Nanobody design against a Rhodobacterales Tat pathway signal sequence domain protein

Target, the Tat pathway signal sequence domain protein from Rhodobacterales (possibly a single domain): MSKHFRIACLVATLVLPTAALAQADGDILSLELNAAAETAQGNCRLTYVAKNGTPVSLSQTEYEVAIFDADGTVSRLLVLKFGSLVPGKTRILQFELPGTSCANISRIVINDSAACVDADTAGDIDVCMTGLSASSRTAIQFGI

Starting nanobody, numbered sequentially along the chain: EVQLVESGGGLVQAGGSLRLSCVASGIISSNDVLAWYRQPPGNERDWVATIYKTLKLYADSVKGRFTVSRDNAKNTLYLQMNSLEPEDTATYYCWDQDRSIWGQGTLVTVSS

Backbone model:
Amino acid sequence: MSKHFRIACLVATLVLPTAALAQADGDILSLELNAAAETAQGNCRLTYVAKNGTPVSLSQTEYEVAIFDADGTVSRLLVLKFGSLVPGKTRILQFELPGTSCANISRIVINDSAACVDADTAGDIDVCMTGLSASSRTAIQFGI
Amino acid sequence: EVQLVESGGGLVQAGGSLRLSCVASGIISSNDVLAWYRQPPGNERDWVATIYKTLKLYADSVKGRFTVSRDNAKNTLYLQMNSLEPEDTATYYCWDQDRSIWGQGTLVTVSS
Repeated sequence: MSKHFRIACLVATLVLPTAALAQADGDILSLELNAAAETAQGNCRLTYVAKNGTPVSLSQTEYEVAIFDADGTVSRLLVLKFGSLVPGKTRILQFELPGTSCANISRIVINDSAACVDADTAGDIDVCMTGLSASSRTAIQFGI
Repeated sequence: EVQLVESGGGLVQAGGSLRLSCVASGIISSNDVLAWYRQPPGNERDWVATIYKTLKLYADSVKGRFTVSRDNAKNTLYLQMNSLEPEDTATYYCWDQDRSIWGQGTLVTVSS
């Protein structure tokens, strides 16, 4: 029997539910830790990318985050302010964490929503957490 | 442009209290993320507390003993420090996250 019938198994592997893994624009607010760079002052400059893939226009999009040190202990809590995000909007937030190098950060946890306001109703909503997908392009873990 | 000036530091006995003030030269509002940090002698600057709108966040080492507050009409951030311990000895700094500016610091010394 030819080893080419293992290629018939490749046809079965083509049934990969790639659509299930490809979470496209299905009402997702995505946050990405895009970069972490050491500064000349010995601080860590973090770059966050937020994209509002939801149909809701947000006037305030803000998160409480916890920074964990290299020992895995919470070293500080701070607030990320992405501001207004209309549907489809991508926004970049960059700021420098004082008093720490990037090597001293083990992970960043999105602890809670600090503000999530519907621009049309001016009401508080929960899409910033319920629709949240977090990822990192860096060595620092970033998530819930 | 905006400057932050701390005051209220000094020498205090263990178990005592101090209230620190940080006055901004410009307008601060509830939309500003403001924080207190401290630098013990010979050590790195450590986070103490953050205030944003009604949200108040504290380092575990000060939780229950310190209270952060602000008076926007006076452009002033406060840190009420109770039950002070010698380990609280440090220079205390206020920090404006959005403007990335520091005050000059005020020294707190807690004697045993």

Nothing here is measured; all structures and binding effects are computed predictions.

The V33Y/D98I mutant is predicted to greatly reduce affinity relative to the starting nanobody. Binder V33 in CDR1 lies against target V79 and K81, while D98 in CDR3 forms a salt bridge with that lysine. The mutant has no reliable pose, but tyrosine may crowd the site, and isoleucine cannot pair with a charge.

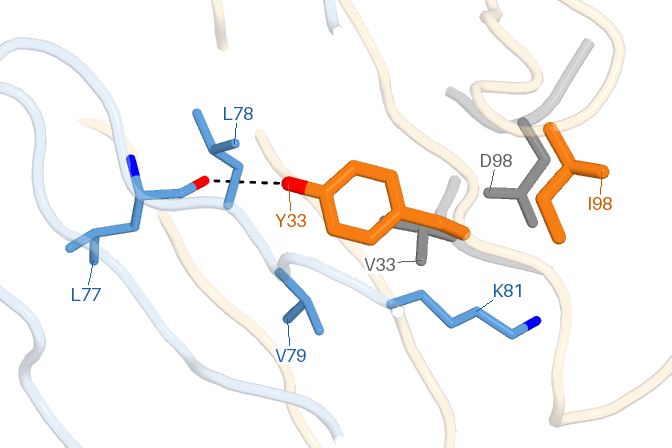
V33Y and D98I near target V79 and K81, with old side chains gray, new ones orange and target residues blue. Only one of the repeated predictions is pictured each time, with dashes for its possible hydrogen bonds; only those that persist from model to model count as bonds in the text.

Computationally, the binder carrying N31D/Q97F compares very unfavorably with the working design, still the starting sequence. Binder N31 hydrogen bonds through its backbone to target K81, and Q97 bonds to the backbone of target V79. No dependable complex emerges. Phenylalanine lacks glutamine's bonding amide, and aspartate may be unwelcome near target E62.

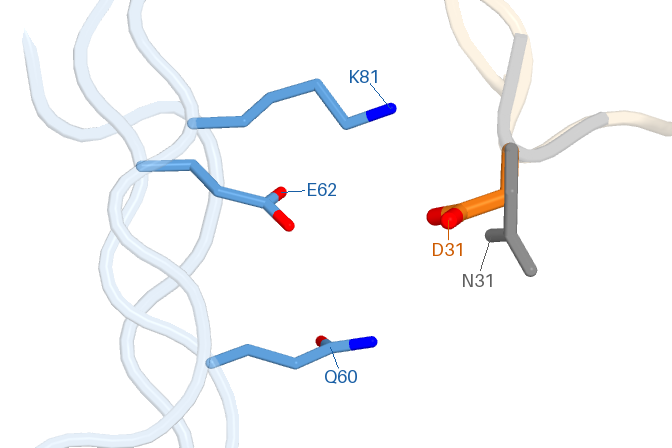
N31D laid onto the earlier pose, with target Q60, E62 and K81.

Bearing L55Y/L57I in CDR2, the binder is predicted to bind less strongly. Its L55 only grazes target E64 and V79, whereas L57 rests on target E64 and L77. The mutant's placement is uncertain, so the contacts leave the loss unexplained.

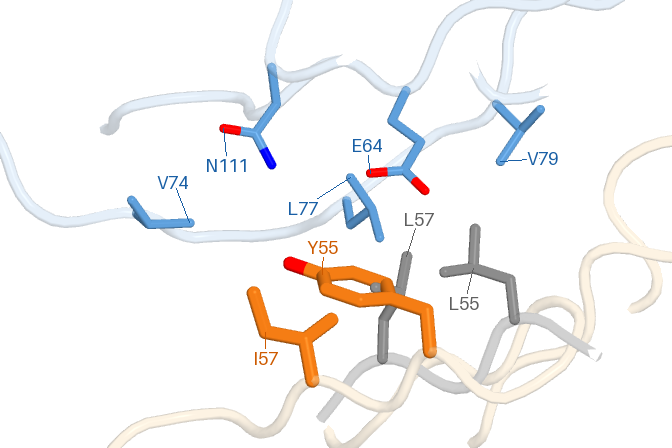
L55Y and L57I with target E64, L77 and V79.

Once N31R/Y58F is introduced, the nanobody is expected to become a tighter binder. Its R31 keeps the backbone bond to target K81, and neither tyrosine nor phenylalanine at binder position 58 makes steady contact. These unchanged contacts do not explain the gain, though a positive charge may suit nearby target E62. This mutant becomes the working design.

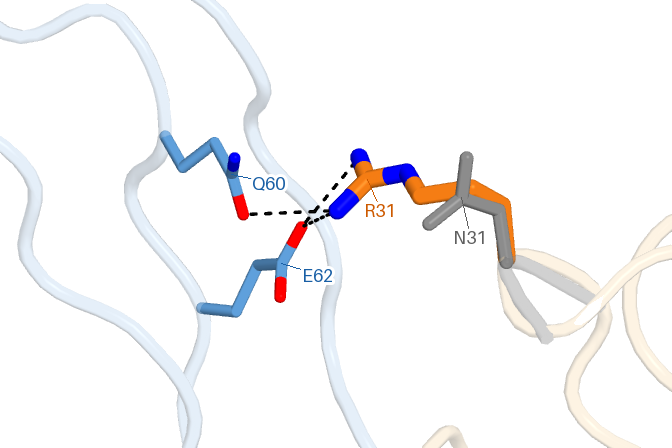
N31R with target Q60 and E62.

After V33A/Y52H, predicted affinity is lower. Binder A33 still touches target V79. Binder Y52 hydrogen bonds to target E62 and packs against E62, V79 and K81; histidine keeps the bond but packs only against V79. The smaller ring may cover too little of this surface.

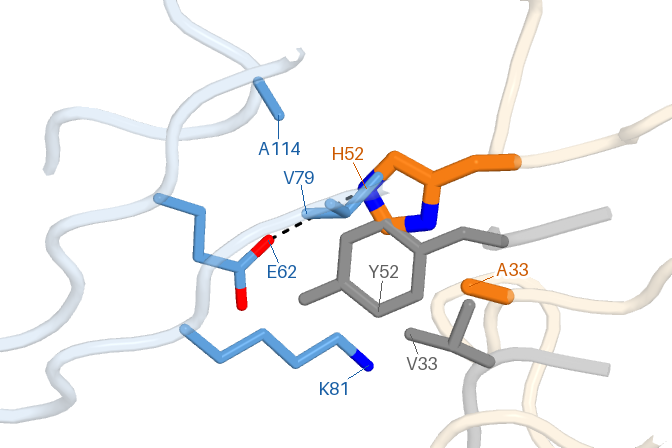
V33A and Y52H with target E62, V79 and K81.

Y52W/Q97V is modelled as a strongly affinity-reducing change, with no trustworthy pose. Tryptophan lacks the hydroxyl that binder Y52 can offer target E62, and valine has no side-chain group to bond with the backbone of target V79. Either loss could matter.

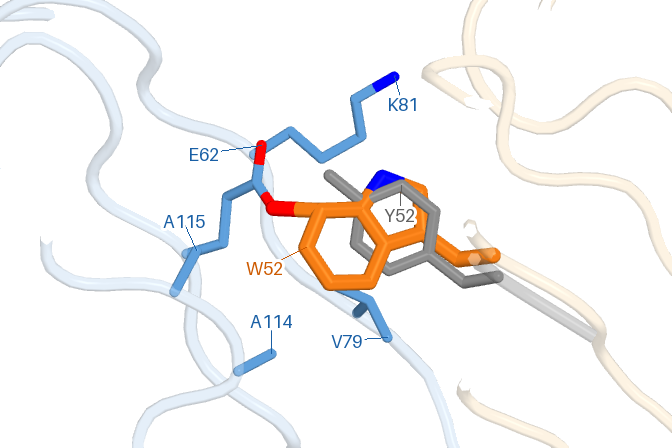
Y52W with target E62, V79 and K81.

In the computation, Y52K/D98P binds far less favorably than the working design. The mutations remove the binder's ring over target V79 and K81 and its salt bridge to K81, and the model cannot place the mutant with confidence. Lysine could in principle pair with target E62 but offers no flat packing face, while proline may distort CDR3.

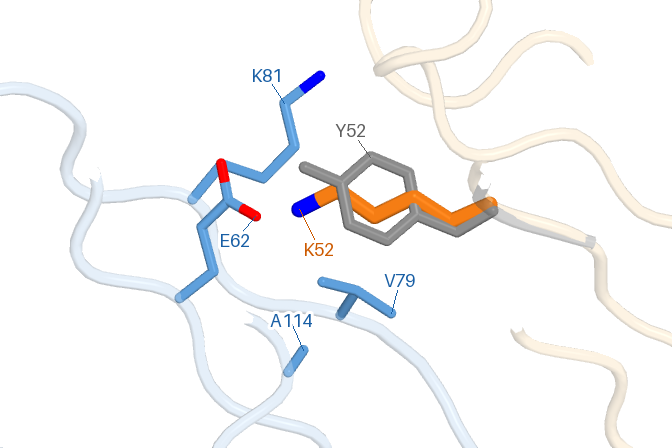
Y52K laid onto the earlier pose, with target E62, V79 and K81.

With V33D/L57H, the binder is expected to hold the target much less strongly. Binder V33 and L57 sit against target V79 and L77, respectively, with L57 also touching target E64. No clear pose is found, but charged or polar replacements plausibly fit these greasy contacts poorly.

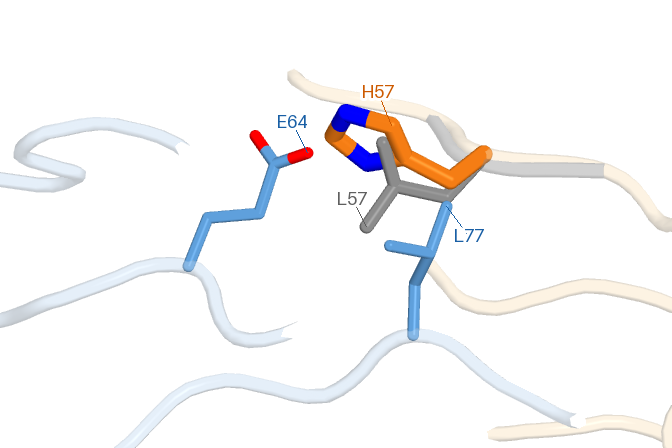
L57H laid onto the earlier pose, with target E64 and L77.

R31N/K53W makes a weaker binder in the prediction. The restored binder N31 keeps the backbone bond to target K81. Binder K53 hydrogen bonds to target Q60 and forms a salt bridge with target E62, whereas tryptophan makes no lasting contact. That suggests this polar patch prefers a charged partner, although the reversion may also contribute.

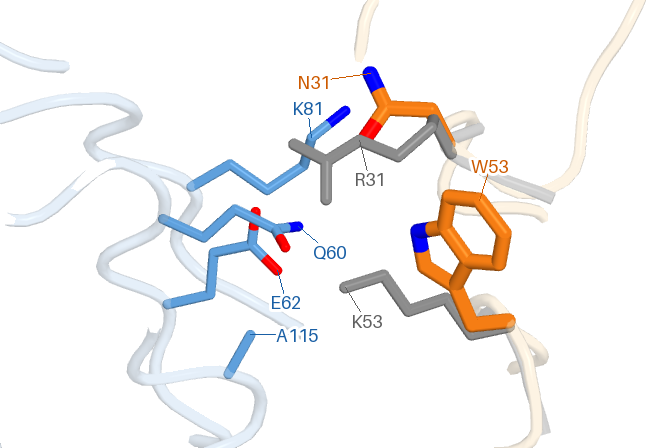
R31N and K53W with target Q60, E62 and K81.

After R31K/V33P, computed affinity is about the same. Binder K31 preserves both the positive charge and the backbone bond to target K81, and P33 leans on target K81 where valine touched V79. A cation and a compact nonpolar residue seem to be acceptable substitutes, but the working design keeps R31 and V33.

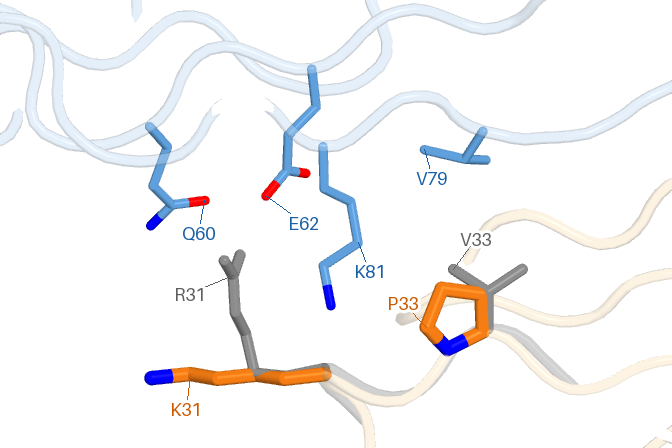
R31K and V33P with target E62, V79 and K81.

The Y52V/L57I mutant is predicted to cut affinity sharply and has no convincing pose. Valine has neither the reach nor the hydroxyl with which binder Y52 engages target E62, V79 and K81. Isoleucine branches closer to the backbone than binder L57 and may sit differently on target E64 and L77.

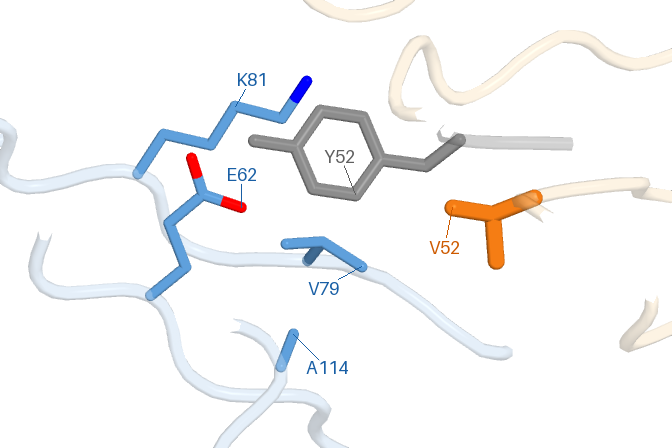
Y52V with target E62, V79 and K81.

Computationally, the binder carrying L55R/K56T compares favorably with the working design. Where binder L55 only brushes the surface, arginine lies along target E64 and forms salt bridges with E64 and D112. Binder position 56 has no steady contact before or after, so matching this acidic pair is the likelier source of the gain.

Elsewhere, binder Y37 gains packing on target R76 and a bond to the backbone of target L77, which binder T50 gives up. Binder L57 leaves target L77, binder W95 leaves target P98, and binder D46 comes near the like-charged target D69. Both mutations join the working design.

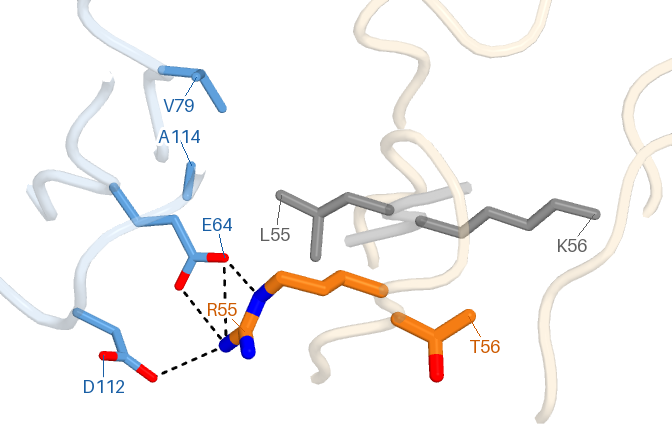
L55R and K56T with target E64, D112 and A114.

Bearing R55L/L57Q, the binder is predicted to bind far less strongly. Its L55 still touches target E64 but cannot form the salt bridges, and Q57 moves from target E64 to L77. Binder Y37 also loses its bond to the target backbone. This supports a role for the arginine without separating it from L57Q.

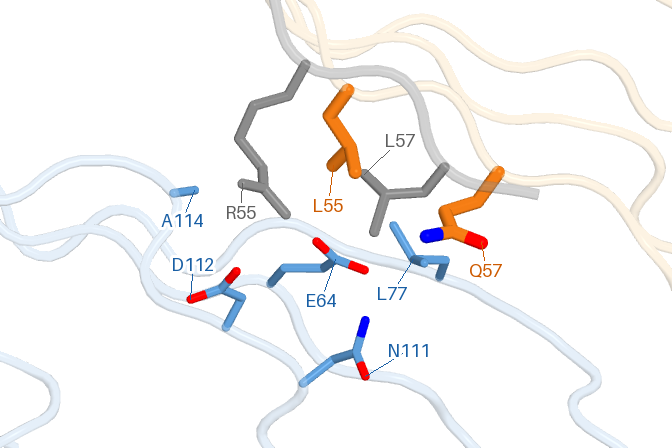
R55L and L57Q with target E64, L77 and D112.

Once R31I/D98V is introduced, the modelled nanobody becomes a much weaker binder. In the current working design, R31 forms a salt bridge with target E62 and keeps its backbone bond to target K81, despite their like charges. Isoleucine loses both contacts, and binder V98 merely rests on K81. The pose shifts and binder D32 pairs with that lysine instead, apparently without making up the loss.

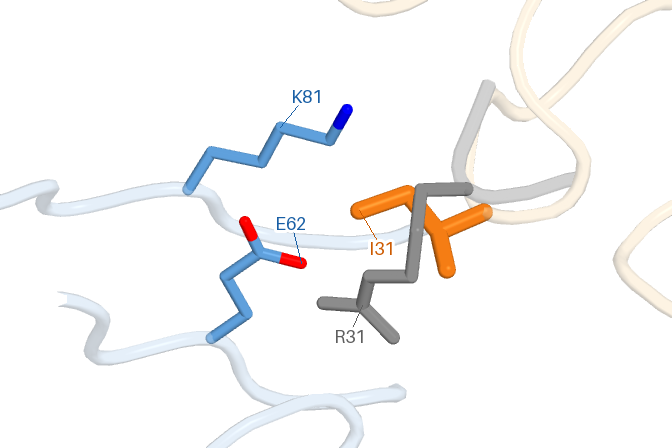
R31I with target E62 and K81, the old binder laid onto the new pose.

After V33G/Y52W, expected affinity is far lower, and the pose is unresolved. Glycine removes the binder side chain touching target V79. Tryptophan may fit awkwardly where binder Y52 bonds to target E62 and spans V79, K81 and now A114.

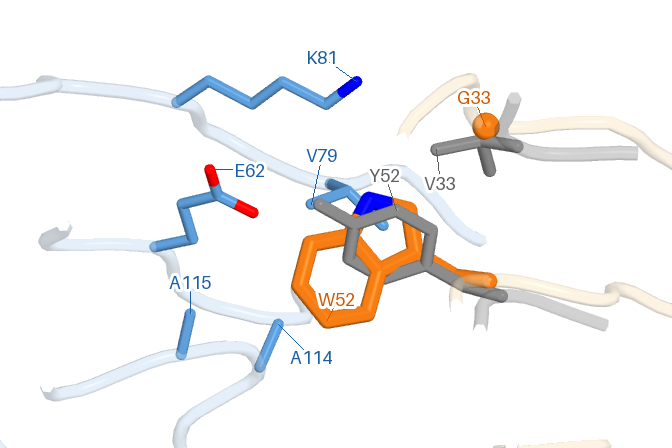
V33G and Y52W with target E62, V79, K81 and A114.

T50G/Y52F is an affinity-reducing change in the model. Glycine loses binder T50's contact with target L77. Binder F52 still packs on target V79 and A114 and picks up E64, but leaves E62 and K81 as the pose moves. The missing hydroxyl may help anchor the ring, though T50G could also drive the shift.

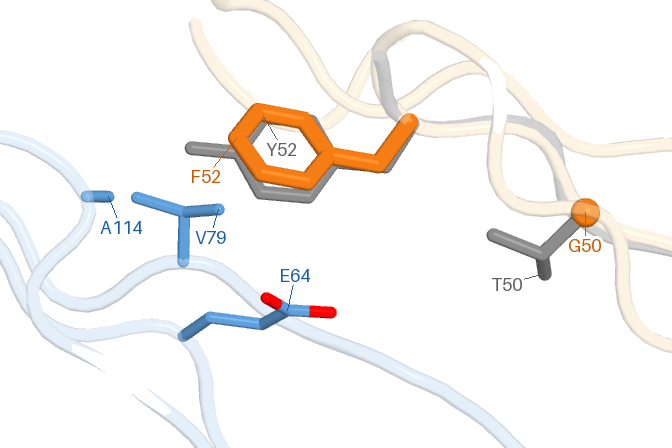
T50G and Y52F with target E64, V79 and A114, the old binder laid onto the new pose.

The binder carrying Y52G/Q97N is computed to fare far worse than the working design, with no credible pose. Glycine strips away the whole ring at binder position 52. Binder Q97 lies against target L78 and bonds to the backbone of V79, which the shorter asparagine may struggle to reach.

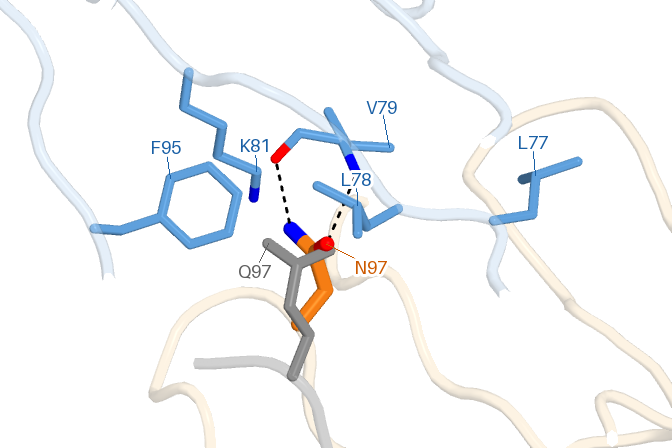
Q97N with target L78, V79 and K81.

With R31T/W95G, predicted binding is much weaker. Binder T31 retains the backbone bond to target K81 but loses the salt bridge to target E62, and glycine removes binder W95's packing on target L78. The pose shifts, and binder Y37 loses its hold on target R76 and L77. Lost charge pairing and lost hydrophobic bulk could both contribute.

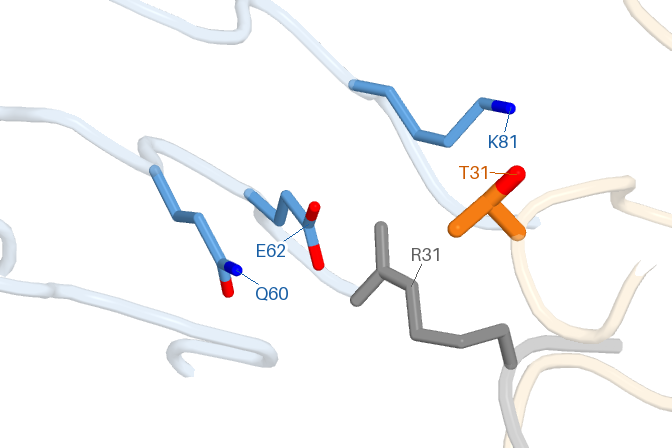
R31T with target Q60, E62 and K81.

The best design overall carries N31R, L55R, K56T and Y58F. It is predicted to bind far better than the start, with moderate confidence in its interface.

Final sequence: EVQLVESGGGLVQAGGSLRLSCVASGIISSRDVLAWYRQPPGNERDWVATIYKTRTLFADSVKGRFTVSRDNAKNTLYLQMNSLEPEDTATYYCWDQDRSIWGQGTLVTVSS

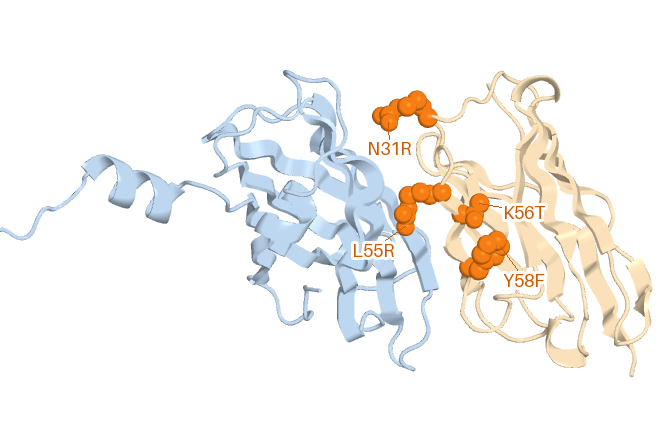
The final complex, with the target pale blue, the binder pale orange and side chains that differ from the start as orange spheres.

The predictions favor a binder that meets the target's acidic residues with long cations: R31 (or possibly lysine) and K53 at target E62, and R55 at target E64 and D112. Target K81 is paired with an acid, binder D98. Binder position 52 favors tyrosine, whose ring covers target V79 and K81 while its hydroxyl can reach E62; every mutant replacing it is predicted to bind worse.

Along target L77 to V79, the models favor nonpolar packing from a compact residue at binder position 33 and from T50, W47 and W95, plus hydrogen bonds from binder Y37 and Q97 to the target backbone. Binder L57 is worth keeping against target E64. The predictions discourage trading the charged contacts for hydrophobic ones, shrinking packing residues to glycine, and putting bulk or charge at position 33. Because every mutant pairs two mutations, these single-position preferences remain inferences.